# A nanobody against Cas2 from Actinomycetaceae

The binder covers a mostly helical surface of the CRISPR-associated endoribonuclease Cas2 from Actinomycetaceae, where charged side chains surround exposed hydrophobic ones.

Target sequence: MALDAIIAYDIASNRRRTRIAALLEGWGFRIQESVFQLSVSQAELAEIQRQLQELIVESDDVIHIYRLCRSCANGIVVLGTAPTIHDRGLYLGVW

Starting nanobody (VHH): DVQLQASGGGSVQAGGSLRLSCVASQNILDLLSLGWYRQVPGSQRERVALIADSFIGYAGSVEGRFTISRDNAKNSIYLQMNNLKPEDSAVYYCRAVGDKSYWGQGTQVTVSS

One side of the target's site runs from R15 and R19 past A22 to G26 and W27, and faces the binder's CDR3 and framework. The other runs from A43 to L55 and faces CDR2 and CDR1. Numbering is sequential along each chain and follows no antibody scheme.

All structures and binding outcomes here come from computation, and none is measured. Each variant is compared with the reference, the best design up to that point.

## The loops over the two helical stretches

The predicted verdict on K100L is essentially unchanged binding. Lysine and leucine at this CDR3 position both only graze the target's T18 and A22, so neither appears to contribute much. The binder's neighboring D99 gains salt bridges with target R15 and R19, without a net benefit. The starting design remains the reference.

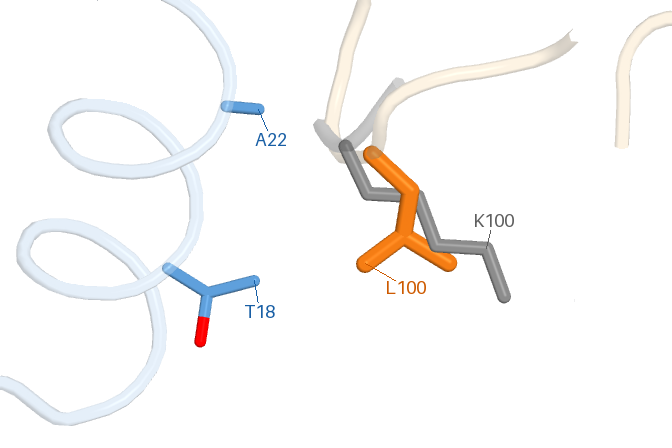
K100L beside target T18 and A22, with the old side chain in gray, the new one in orange and target residues in blue. These views use one predicted model apiece and draw its polar contacts as dashes; a bond that most other predictions lack is treated as absent in the text.

With V97Y applied, binding is predicted to be reduced. The binder's V97 rests against target A22, a compact hydrophobic contact close to the helix backbone. The tyrosine variant cannot be placed reliably on the target, so its contacts are unknown, but the ring may need more room than this spot offers.

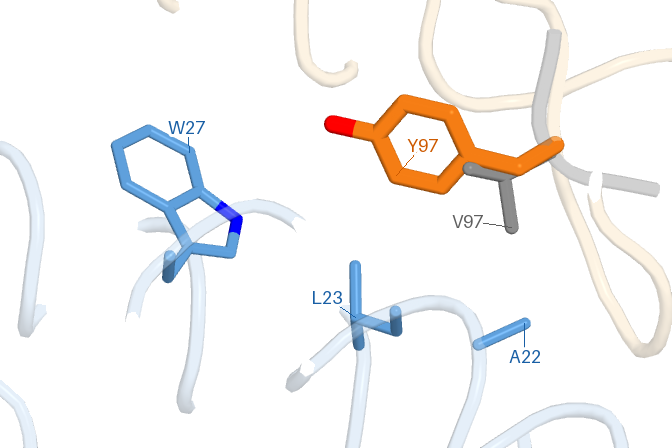
V97Y, laid onto the earlier design's pose, with target A22, L23 and W27.

In the modelled complex, F55W is an affinity-reducing change. The binder's F55, in CDR2, lies against target W27, A43, E44 and E47. Tryptophan preserves the aromatic character but yields no dependable docked arrangement, which suggests that the larger ring system fits this patch less well.

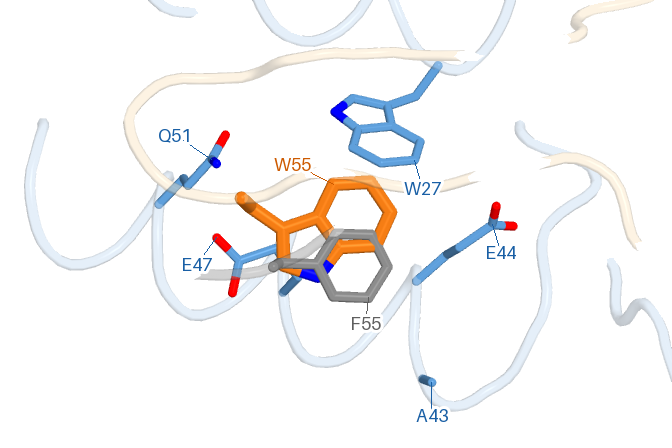
F55W with target W27, A43, E44, E47 and Q51.

The computed verdict on L32F is weaker binding. In CDR1, L32 hydrogen-bonds through its backbone to target Q51 and sets its side chain against target L55. With phenylalanine the binder's position becomes uncertain, perhaps because a rigid ring cannot reproduce the fit between the leucines.

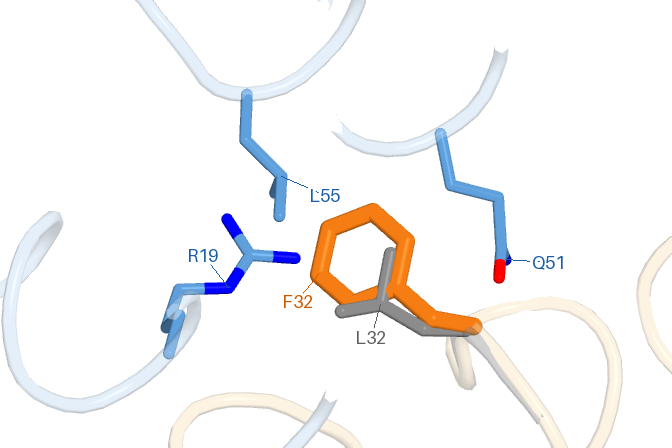
L32F, laid onto the earlier design's pose, with target R19, Q51 and L55.

With V97F applied, binding is expected to fall. Valine's contact with target A22 again gives way to a complex that cannot be modelled with confidence. Phenylalanine lacks tyrosine's hydroxyl, so the bulk they share is the likelier difficulty.

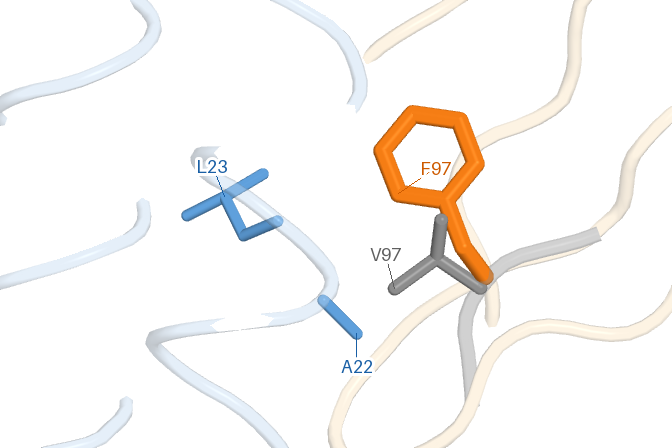
V97F, laid onto the earlier design's pose, with target A22 and L23.

L32M is predicted to lower affinity. Methionine is flexible, hydrophobic and close to leucine in size, yet this variant has no well-defined binding position either. Size alone therefore seems insufficient as an explanation, and leucine's branched shape may matter against target L55.

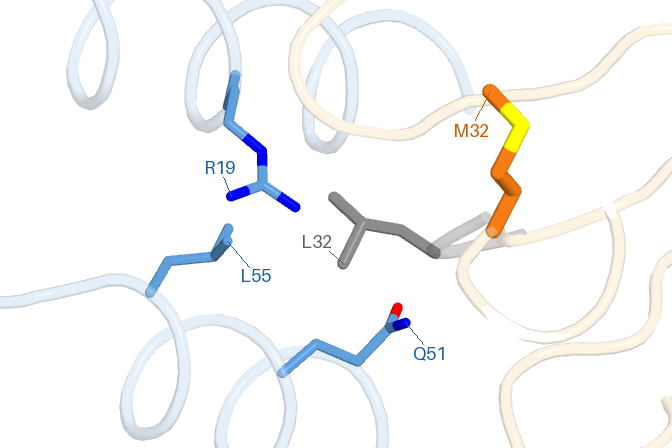
L32M, laid onto the earlier design's pose, with target R19, Q51 and L55.

For G98R, the predicted verdict is reduced binding. The backbone of the binder's G98 hydrogen-bonds to target R19, while the arginine variant gives no trustworthy placement. Losing glycine's conformational freedom could disturb CDR3, and added positive charge may be unwelcome near target R15 and R19.

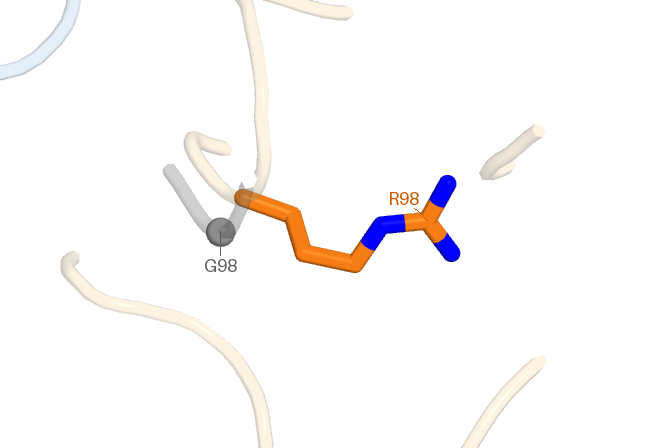
G98R, with no target residue close enough to be drawn.

With L32Y applied, modelled binding weakens. Tyrosine offers a hydroxyl for hydrogen bonding, but no reliable complex emerges to succeed leucine's contacts with target Q51 and L55. Together with phenylalanine and methionine, it points to a narrow shape preference here.

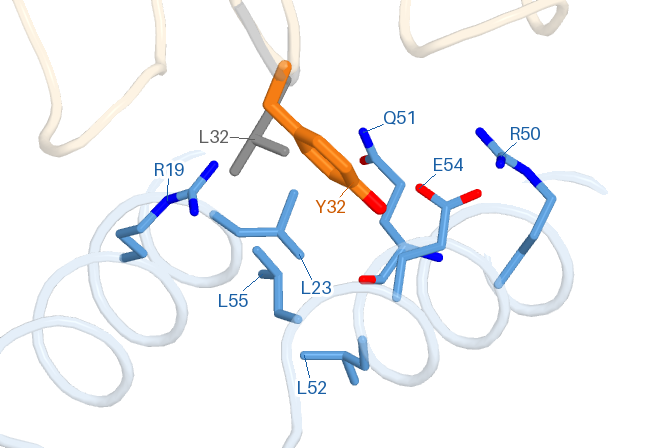
L32Y, laid onto the earlier design's pose, with target R19, L23, R50, Q51, L52, E54 and L55.

## CDR2 along the target's E47 and R50

D53Y is computed to be an affinity-reducing change. The binder's D53 forms a salt bridge with target R50, which neutral tyrosine cannot do, and the variant's docking is uncertain. Loss of the charge pair is a plausible cause, although added bulk could contribute. The reference is still the starting design.

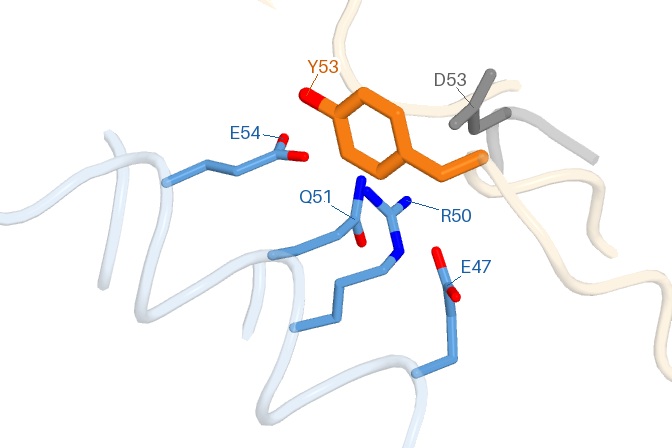
D53Y, laid onto the earlier design's pose, with target E47, R50, Q51 and E54.

The predicted verdict on A52T is greatly improved binding. The binder's alanine hardly reaches target E47 and Q51, whereas threonine sits against E47 and hydrogen-bonds to it. A small branched side chain with a hydroxyl seems well suited to filling this gap beside a carboxylate.

Nearby, the binder's S54 gains a hydrogen bond to target R50, and its D53 comes close to the like charge of target E47, a cost that is apparently outweighed. A52T is carried forward as the new reference.

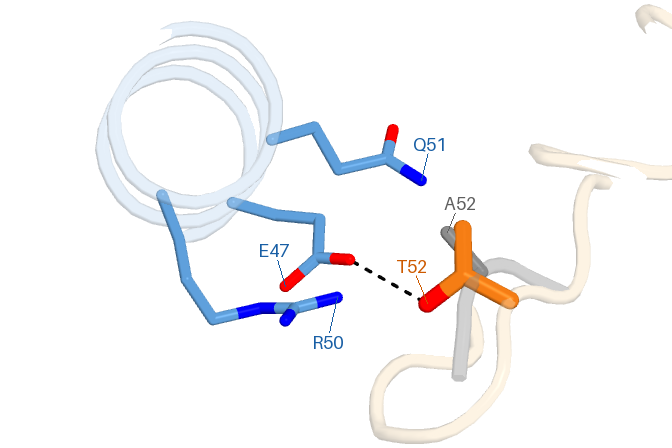
A52T with target E47, R50 and Q51.

With S54R/D99E applied, predicted binding is enhanced. In CDR2, serine's hydrogen bonds to target E47 and R50 give way to an arginine lying against R50, despite their shared positive charge. In CDR3, the reference's D99 only skims target T18 and R19, while the longer glutamate forms salt bridges with R15 and R19.

The extra reach toward those arginines is an attractive explanation. However, neither replacement is tested alone, and similar bridges appear in K100L without a gain, so the credit stays with the pair. Both enter the reference.

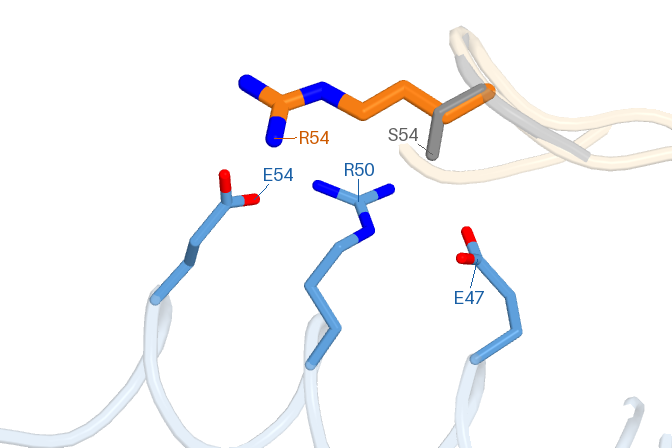
S54R with target E47, R50 and E54.

In the predicted complex, D53L is a strongly affinity-reducing change. Leucine removes the repulsion from target E47, but also the salt bridge with target R50, and keeps no stable contact of its own. The binder's F55 gains contact with target W27, which does not compensate. Since tyrosine also fares worse here, the negative charge seems worth its awkward neighbor. D53 stays.

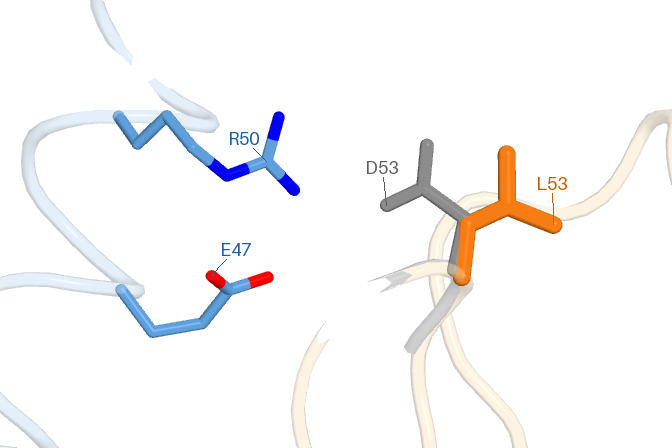
D53L with target E47 and R50.

## The surface around the target's G26 and W27

The computed verdict on G57S is improved binding. Glycine at this CDR2 position scarcely meets target E44. Serine hydrogen-bonds to E44 and nestles against both it and target W27, probably supplying a useful polar group at little cost in space.

Elsewhere, the binder's S101 gains a hydrogen bond to target E25, and its framework R47 loses one to the backbone of target G26, so the benefit may not be entirely local. G57S joins the reference.

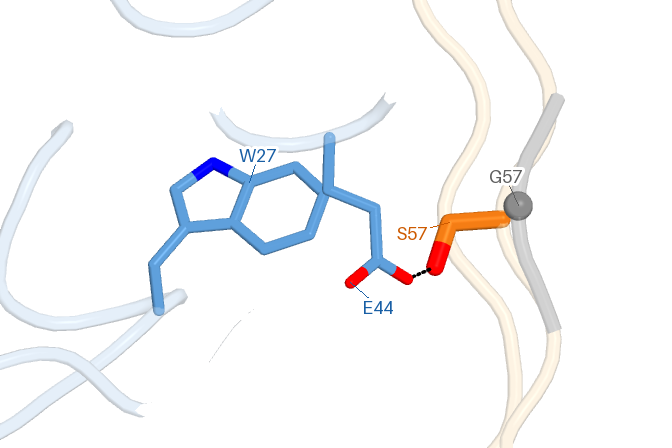
G57S with target W27 and E44.

With R95K applied, binding is expected to be about maintained. The binder's R95, in CDR3, hydrogen-bonds to the backbone of target A22, while lysine only brushes A22, E25 and G26. The binder's E99 also gains packing against target R19. The arginine's hydrogen bond appears dispensable, but lysine offers no advantage and the reference stands.

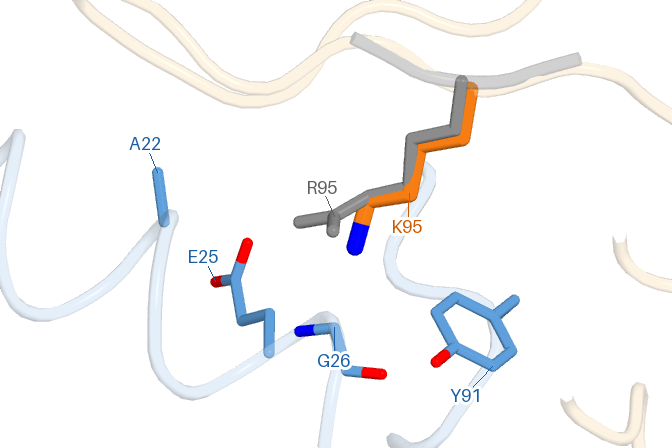
R95K with target A22, E25, G26 and Y91.

L50W/R95Y is predicted to reduce affinity. The binder's L50 lies against target W27, and tryptophan extends that contact to target E47. Tyrosine at 95 gives up the bond to target A22 and finds no lasting partner.

The rest of the interface shifts too. In CDR3, V97 gains contact with target L23, E99 with R19, and S101 hydrogen-bonds to the backbone of A22. In CDR2, T52 loses its packing against target Q51, and S57 against W27. Crowding by the tryptophan could explain those losses, but the effects of the two replacements cannot be separated. Neither is kept.

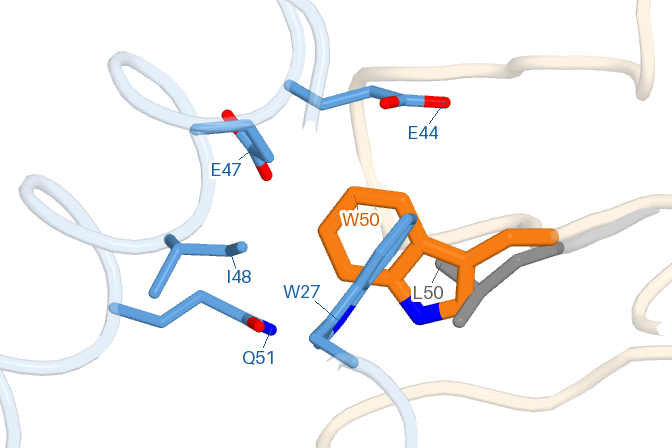
L50W with target W27, E44, E47, I48 and Q51.

For S57H, the predicted verdict is much weaker binding. Histidine retains serine's contacts with target W27 and E44, including the hydrogen bond, so these do not explain the drop. Farther away, the binder's Y37 loses its packing against target G26 and S101 loses its bond to target E25, while the binder's R47 regains its bond to the G26 backbone. The larger side chain may change how the whole nanobody sits.

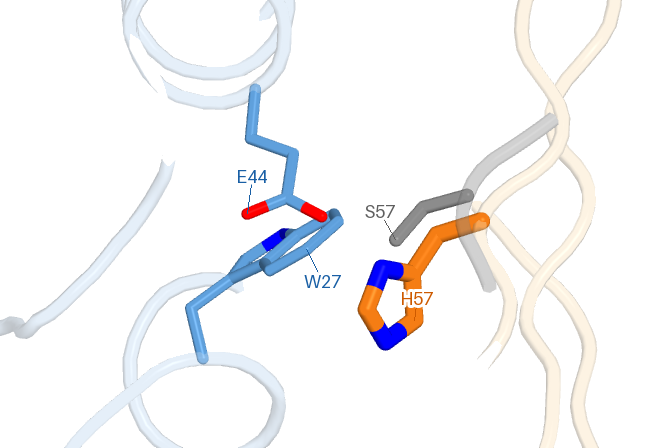
S57H with target W27 and E44.

With R95H/K100V applied, modelled binding is roughly maintained. Histidine loses the hydrogen bond to target A22 and lies at the edge of contact with G26. Valine, like lysine, makes only glancing contact with target T18 and A22. The binder's V97 and E99 gain packing against target L23 and R19, respectively. The result agrees with the tolerance seen for R95K and K100L, and the reference is unchanged.

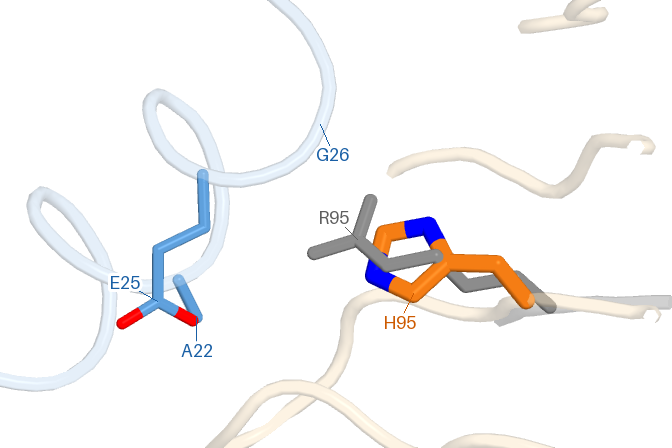
R95H with target A22, E25 and G26.

S57Y is computed to be a strongly affinity-reducing change. Tyrosine still lies against target W27 and E44 but lacks serine's hydrogen bond. As with histidine, the binder's Y37 loses its packing against target G26 and its R47 regains the backbone bond there. Because histidine keeps the E44 bond and also fares far worse, ring bulk is the more consistent explanation. Serine stays.

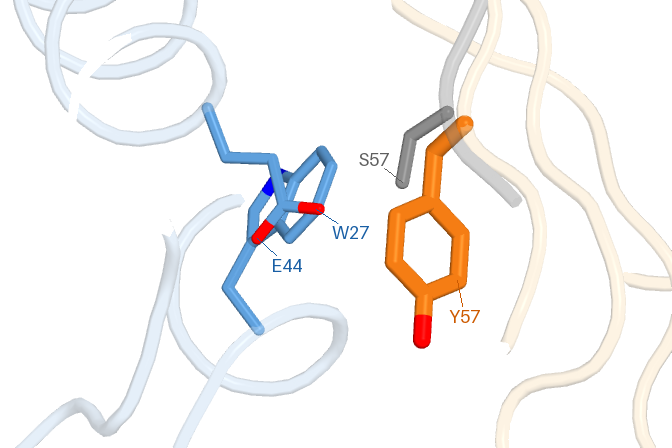
S57Y with target W27 and E44.

## The assembled interface

The best design overall carries A52T/S54R/G57S/D99E. It is predicted to bind far better than the starting nanobody, and its interface is modelled with confidence.

Final sequence: DVQLQASGGGSVQAGGSLRLSCVASQNILDLLSLGWYRQVPGSQRERVALITDRFISYAGSVEGRFTISRDNAKNSIYLQMNNLKPEDSAVYYCRAVGEKSYWGQGTQVTVSS

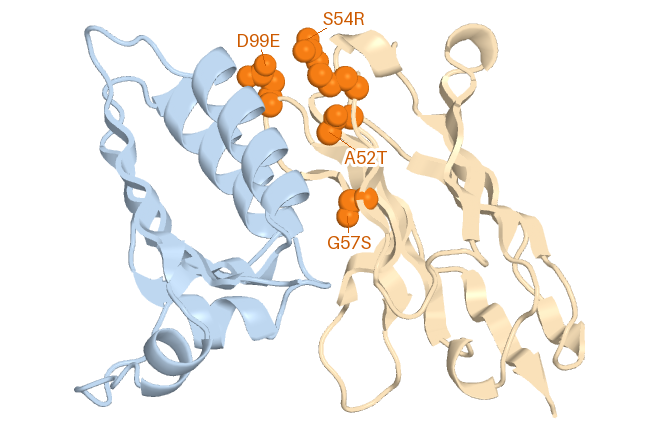
The whole final complex, with the target in pale blue, the binder in pale orange and the side chains that differ from the start as orange spheres.

The predictions favor small hydroxyl-bearing side chains in CDR2 facing the target's glutamates: threonine at binder position 52 for E47, and serine at 57 for E44 and the adjacent W27. They also favor aspartate at 53 opposite target R50. The binder's R54 and E99 are supported as a pair, with the glutamate reaching target R15 and R19.

Around these, the predictions favor keeping the binder's L32 against target L55, F55 over A43, E44 and E47, V97 against A22, and glycine at 98. The binder's Y37, R47 and L50 cover target G26 and W27, although their individual contributions are untested. Binder positions 95 and 100 tolerate some variation without a predicted gain.

The changes to avoid are larger aromatic side chains at binder positions 32, 55, 57 and 97, methionine at 32, arginine at 98, the L50W/R95Y combination, and loss of the acid at 53. As modelled, this target prefers compact side chains with well-matched polar partners to added hydrophobic bulk.